The target was a TA system VapC family ribonuclease toxin from Actinomycetes.

Target sequence: MRALLDVKVLLALLDRDHVDHERARAWITGQIERGWASCAITQNGVVRVISQPRYPSPISVAHAIDLLSRATHTRYHELWSCTV

Starting binder sequence: MTKEKFDKVYAIAKPKFDRLGISDEAAKAGIRQNYDDFSENGLSDEEFVKQQGKLLALQLKQANQ

All structures and outcomes here came from comparing computer predictions, and none was measured.

## Mutant 1: F38Y and Q62F

With F38Y and Q62F together, the binder ranked far worse than the starting design, which remained the current lead. Phe38, in the binder's second helix, had rested against the target's Val47, Arg48 and Val61. Gln62, in the third helix, had hydrogen-bonded to the target's Gln43 and Thr72 while touching Leu79. The mutant could not be placed reliably on the target. Tyrosine adds a hydroxyl to a largely nonpolar contact, and phenylalanine cannot make the amide's hydrogen bonds, so either replacement could have been responsible.

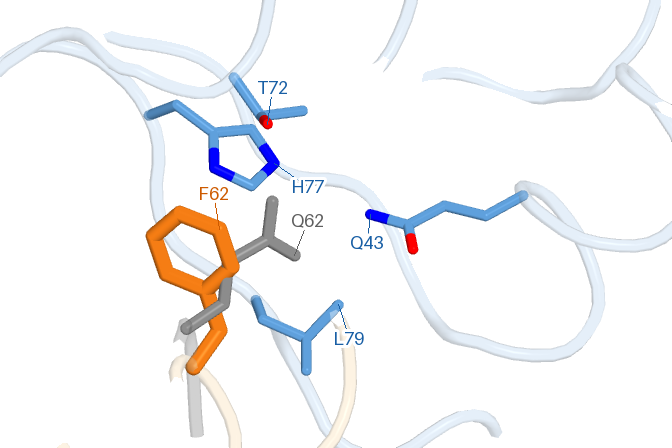
Q62F is shown with the old side chain in gray, the new one in orange, and the target's Gln43, Thr72, His77 and Leu79 in blue. In every panel, a dashed line is a polar contact in that particular model; the text follows the consensus of the predictions, so the two can differ.

## Mutant 2: A26E and K61R

The pair A26E and K61R ranked higher, and this mutant became the current lead. Binder position 26, in the second helix, had no lasting target contact as either residue. In the third helix, Arg61 just grazed the target's Ser69, where lysine had made no consistent contact. The binder's Asn41 also moved a hydrogen bond from the backbone of target Ser51 to that of Arg48 and came against Gln52. These shifts may have helped, but neither replacement could be credited separately.

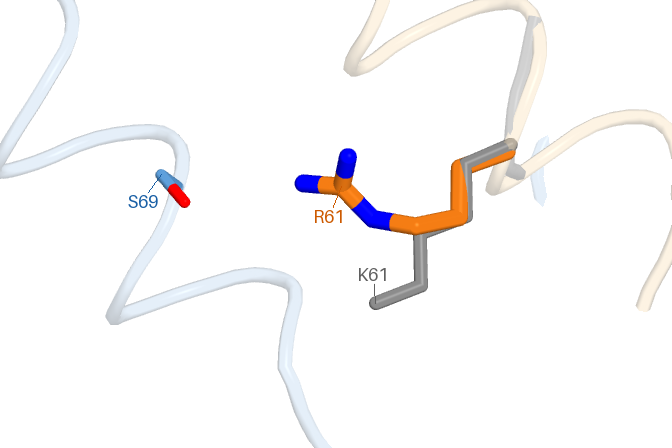
K61R is shown with the target's Ser69.

## Mutant 3: L58W

L58W sent computed binding sharply down and was discarded. Leu58, in the binder's third helix, had lain against the target's Leu68 and Ser69. Tryptophan kept both and reached Gln43 and Ile65, while binder Asn41 picked up Pro53. However, Asn41 lost its bond to the Arg48 backbone, binder Leu43 left target Val61, and binder Gln51 left target Ala62. The bulky ring probably disturbed the fit of the surrounding interface.

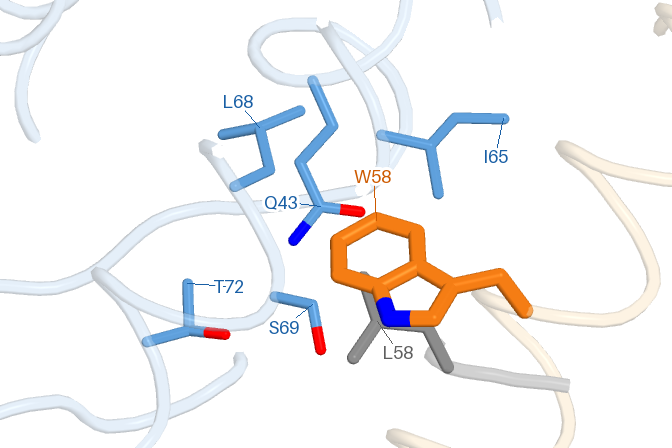
L58W is shown among the target's Gln43, Ile65, Leu68, Ser69 and Thr72.

## Mutant 4: E25R

After E25R, the ranking was essentially unchanged, and the current lead was kept. Neither glutamate nor arginine at this position in the binder's second helix held a contact with the target, which may explain why even a charge reversal mattered so little.

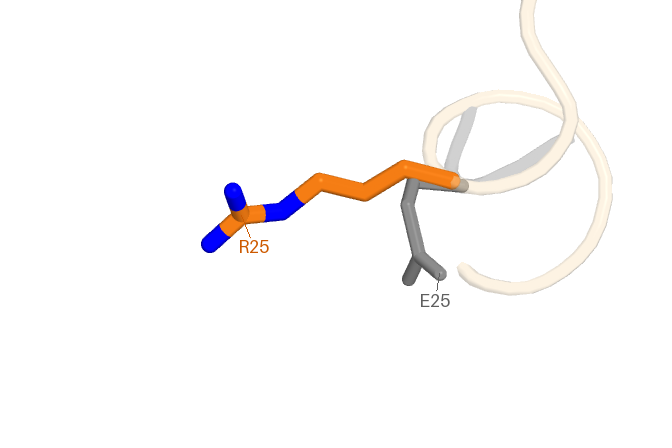
E25R is shown with no target residue near enough to be drawn.

## Mutant 5: Q59A

The Q59A mutant ranked far below the current lead and was dropped. Gln59, in the binder's third helix, had leaned on the target's Ala40 and hydrogen-bonded to both Gln43 and Asn44. With alanine, the prediction found no dependable binding arrangement. A methyl group has neither the reach nor the polar atoms for those bonds, which suggested that the glutamine was an anchor.

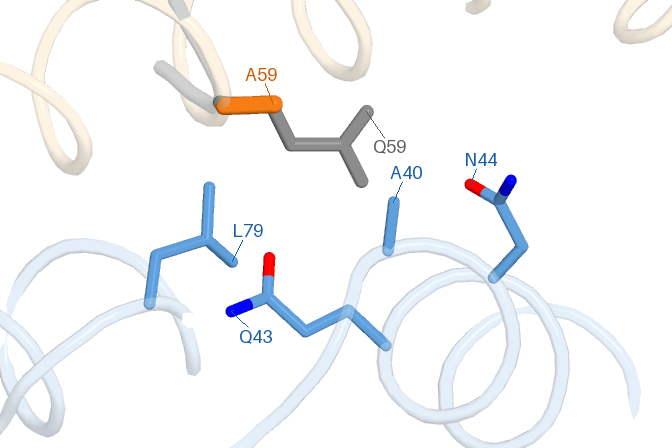
Q59A is shown beside the target's Ala40, Gln43, Asn44 and Leu79.

## Mutant 6: Q62K

Computed binding fell steeply with Q62K, so the current lead stood. Lysine preserved the contact with the target's Leu79 but lost both hydrogen bonds that binder Gln62 had made to Gln43 and Thr72. An amide can both donate and accept hydrogen bonds, whereas the longer, charged lysine can only donate. Being polar was apparently not enough at this site.

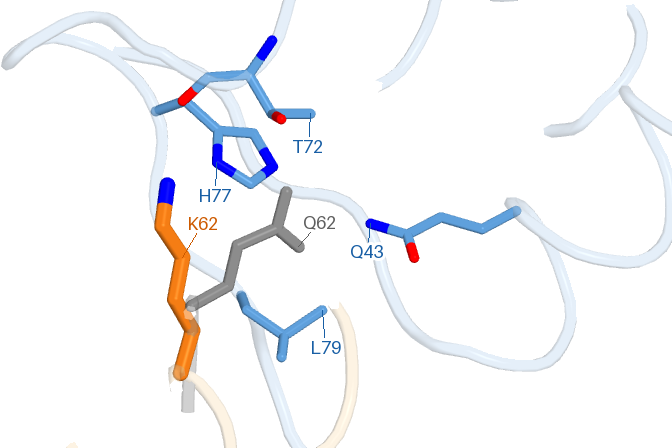
Q62K is shown with the target's Gln43, Thr72, His77 and Leu79.

## Mutant 7: K16E

K16E ranked better and was carried forward in the current lead, alongside A26E and K61R. Position 16, in the binder's first helix, had no persistent contact with the target before or after, so the contacts did not explain the gain. An effect on the binder's overall charge or helix stability was possible but untested.

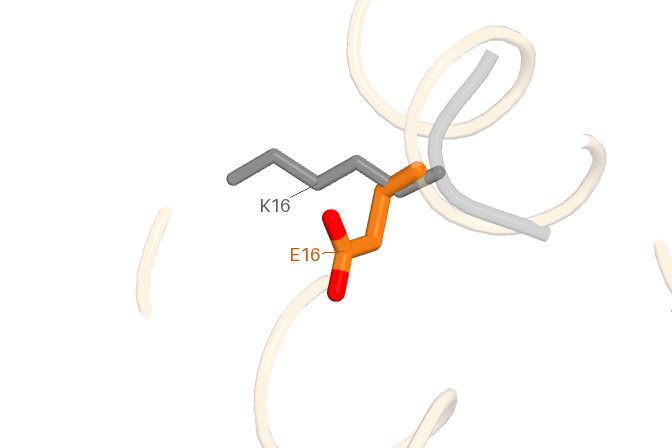
K16E is shown without target residues, as none lies close enough.

## Mutant 8: N34E

With N34E, computed binding went down, and the replacement was not kept. Asn34, in the binder's second helix, had only brushed the target's Asn44. Glutamate pressed against that residue and hydrogen-bonded to it, and binder Leu55 also reached it, but binder Asn41 no longer sat snugly against target Ser51. The new bond may not have repaid that loss or the cost of drawing a charged group partly out of water.

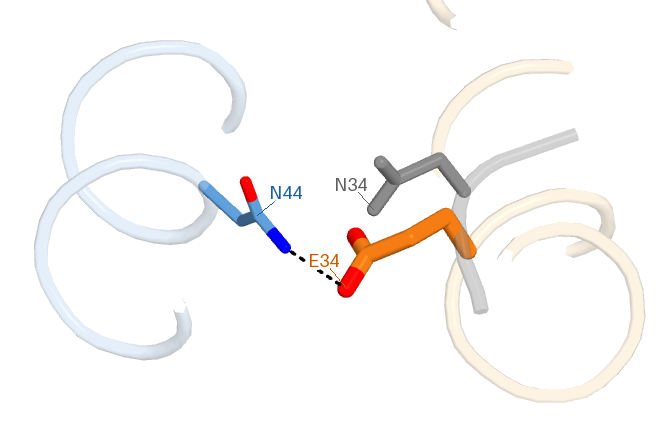
N34E is shown next to the target's Asn44.

## Mutant 9: E47Q and A63K

Combining E47Q with A63K gave a much lower rank, and neither was retained. Both positions lay in the binder's third helix. Glu47 had skimmed the target's Ala62, a contact that glutamine did not maintain, while Lys63 turned alanine's faint touch on target Leu79 into a fuller one. These small differences did not account for so large a drop. Removing a negative charge and adding a positive one may have mattered, but the two effects were not separated.

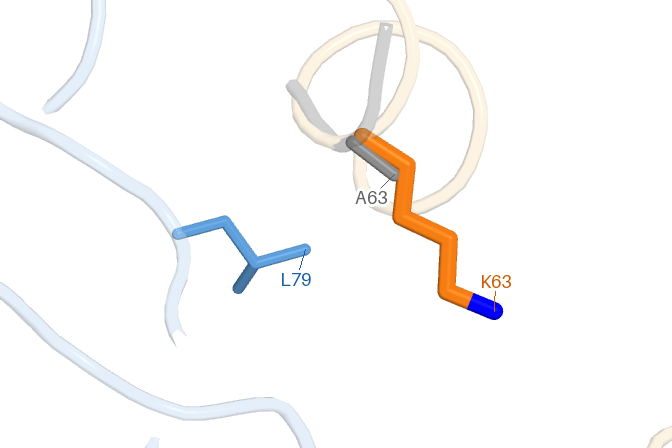
A63K is shown next to the target's Leu79.

## Mutant 10: D37Q and E47W

The mutant carrying D37Q and E47W ranked far worse, leaving the current lead in place. Asp37, in the binder's second helix, had formed a salt bridge with the target's Arg48. Neutral glutamine still lay against the arginine but could not pair with its charge. Trp47 lost glutamate's light contact with target Ala62, and binder Asn41 lost both its bond to the Arg48 backbone and its contact with Gln52. The missing salt bridge was a plausible cause, though the tryptophan could also have contributed.

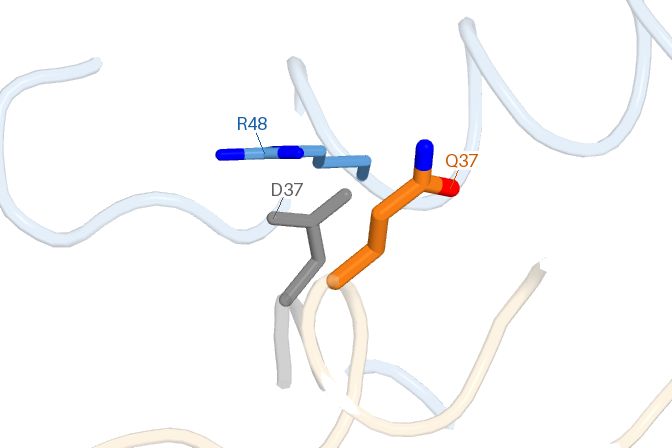
D37Q is shown with the target's Arg48.

## Mutant 11: Q51E

Q51E raised computed binding and joined the earlier three replacements in the current lead. Glutamate, in the binder's third helix, rested on the target's Val61 and Ala62 just as glutamine had, and binder Leu55 gained a nonpolar contact with target Ile65. The nearly identical shape probably preserved the fit while the helix settled slightly differently. No new salt bridge appeared, so the role of the charge remained unclear.

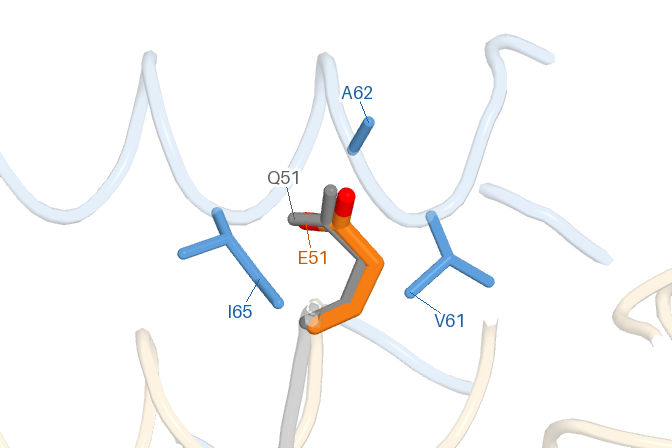
Q51E is shown near the target's Val61, Ala62 and Ile65.

## Mutant 12: Q62A

For Q62A, the rank was far lower, and the current lead kept its glutamine. Alanine still touched the target's Leu79 but could not hydrogen-bond to Gln43 or Thr72. A small neutral side chain had now lost the same bonds as the long, charged lysine, with a similarly large penalty. This pointed to the amide's hydrogen bonds as the main contribution of binder Gln62.

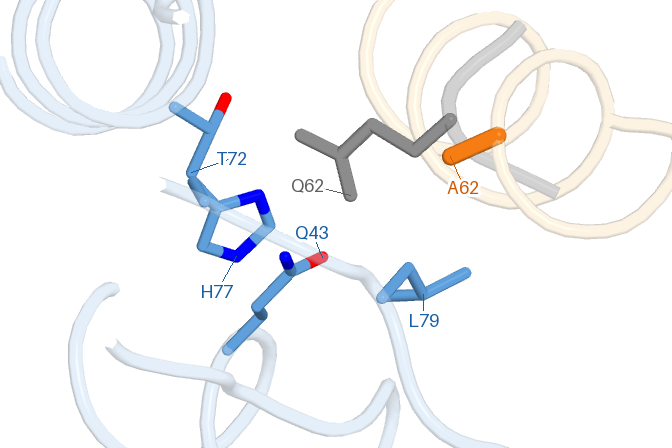
Q62A is shown with the target's Gln43, Thr72, His77 and Leu79.

## Mutant 13: E51F

E51F brought a large fall in computed binding and was set aside. Phenylalanine retained glutamate's contacts with the target's Val61 and Ala62 and extended to Ile65, a seemingly good match for nonpolar residues. Yet binder Asn34 came away from target Asn44, and binder Asn41 loosened against target Ser51. The ring may have gained its local contact by displacing the binder's second helix.

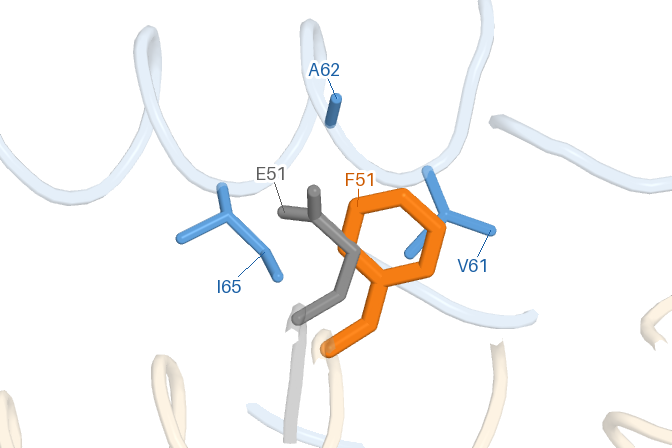
E51F is shown against the target's Val61, Ala62 and Ile65.

## Mutant 14: L55F and Q59E

Together, L55F and Q59E ranked much worse than the current lead and were both dropped. In the binder's third helix, Leu55 had touched the target's Ile65, and Gln59 had met Ala40 and bonded to Gln43 and Asn44. The mutant's placement on the target was uncertain. Phenylalanine might have crowded Ile65, while glutamate keeps glutamine's shape but normally cannot donate a hydrogen bond. Either could have unsettled the interface.

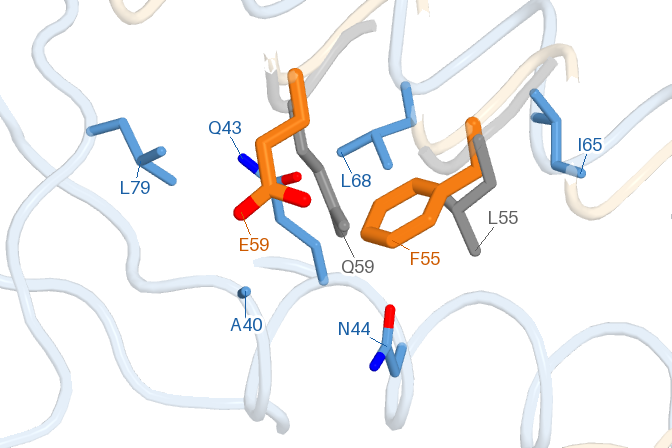
L55F and Q59E are overlaid on the earlier design's pose, with the target's Ala40, Gln43, Asn44, Ile65, Leu68 and Leu79.

## Mutant 15: A57E

Computed binding dropped a long way with A57E, which was not adopted. Neither side chain at this position in the binder's third helix was in regular contact with the target, and the only contact lost was between binder Asn34 and target Asn44. That hardly explained the size of the drop. A larger, charged residue may have disturbed the binder's own fold.

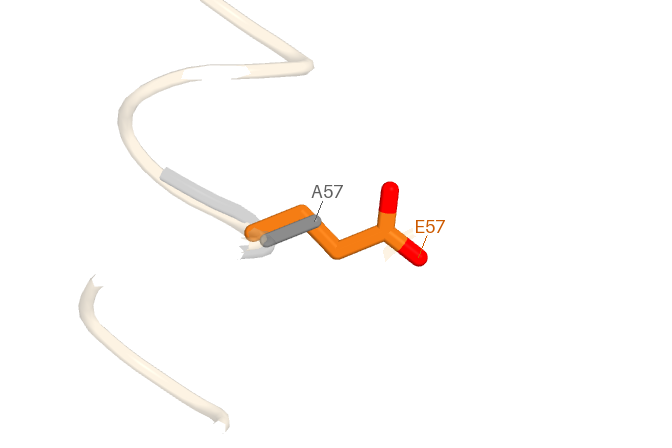
A57E is shown with no target residue within drawing range.

## Mutant 16: E51L

The E51L mutant ranked far lower, so the current lead retained glutamate. Like phenylalanine, leucine added the target's Ile65 to Val61 and Ala62, and the binder's second helix again rearranged its contacts. Asn34 left target Asn44 and hydrogen-bonded to Arg48. Asn41 moved its backbone bond from Arg48 to Ser51 but lost its close fit against that serine. Both hydrophobic replacements thus suggested that a slender side chain with a polar tip suited this position better.

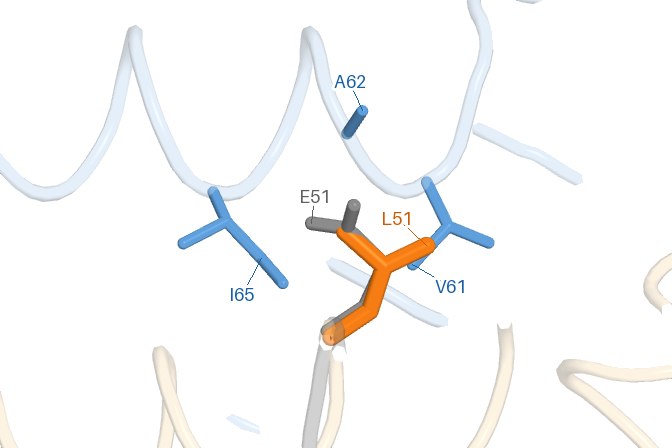
E51L is shown beside the target's Val61, Ala62 and Ile65.

## Mutant 17: L58Y

With L58Y, computed binding went far down, and the current lead was unchanged. Where binder Leu58 had fitted against the target's Leu68 and Ser69, tyrosine left the complex without a trustworthy predicted arrangement. Taken with the tryptophan result, this suggested that the site had room for a compact aliphatic side chain but not a large aromatic ring.

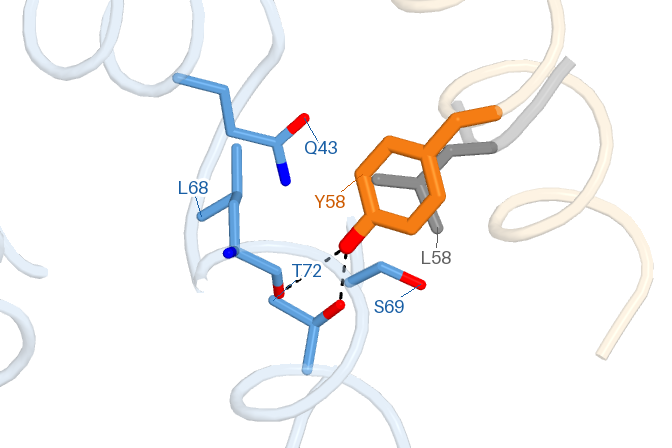
L58Y is shown among the target's Gln43, Leu68, Ser69 and Thr72.

## Mutant 18: F38W

F38W ranked worse and was not carried forward. Tryptophan stayed against the target's Val47 and Val61 but lost phenylalanine's contact with Arg48. Binder Asn41 gave up its hydrogen bonds to the Arg48 backbone and the Ser51 side chain, bonding to the Ser51 backbone instead, and binder Gln33 replaced Asn34 against target Asn44. The larger ring probably shifted this helix out of its preferred position.

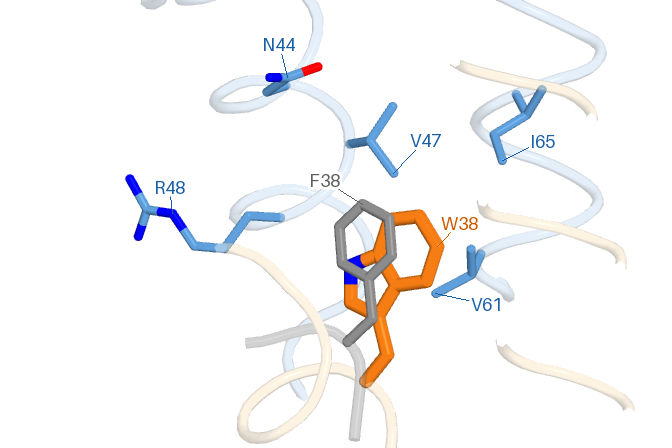
F38W is shown with the target's Asn44, Val47, Arg48, Val61 and Ile65.

## Final design and what the target favored

The best design overall was mutant 11, carrying K16E, A26E, Q51E and K61R. It ranked far better than the starting design, and its interface was predicted with confidence.

Final binder sequence: MTKEKFDKVYAIAKPEFDRLGISDEEAKAGIRQNYDDFSENGLSDEEFVKEQGKLLALQLRQANQ

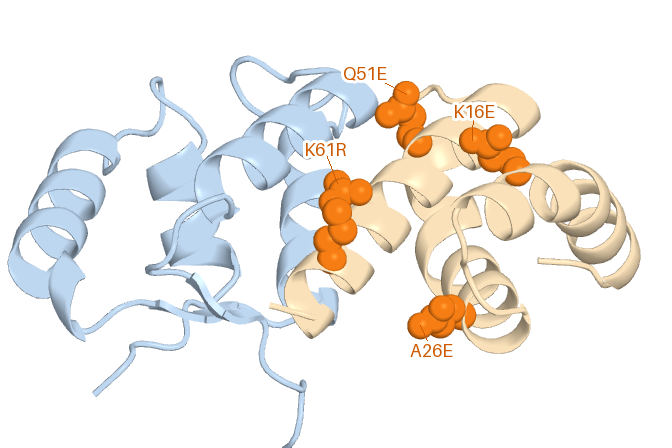
The whole final complex is shown with the target in pale blue, the binder in pale orange, and side chains that differ from the start as orange spheres.

The predictions favored a binder that met this largely helical surface with its second and third helices. On the third helix, they favored glutamine at both 59 and 62, the first bonding to the target's Gln43 and Asn44 and the second to Gln43 and Thr72. Leucine suited position 58 against target Leu68 and Ser69, with Leu55 nearby on Ile65. At position 51, over target Val61 and Ala62, glutamate ranked above glutamine and far above leucine or phenylalanine.

On the second helix, the favored arrangement had Phe38 against target Val47, Arg48 and Val61, with Leu43 from the following loop also covering Val61. Asp37 supplied a negative charge for Arg48, although its replacement was never tested alone. Asparagine was preferred to glutamate at 34, beside target Asn44. Asn41, itself never replaced, bonded to target Ser51 and the Arg48 backbone, and its contacts were often disturbed in lower-ranking mutants.

The predictions argued against removing either glutamine amide, placing large aromatic rings at 58, putting tryptophan at 38, or adding hydrophobic bulk at 51. Extra local contacts repeatedly came with losses elsewhere. Positions without target contacts also needed care, since glutamate raised computed binding at binder position 16 but sharply lowered it at 57.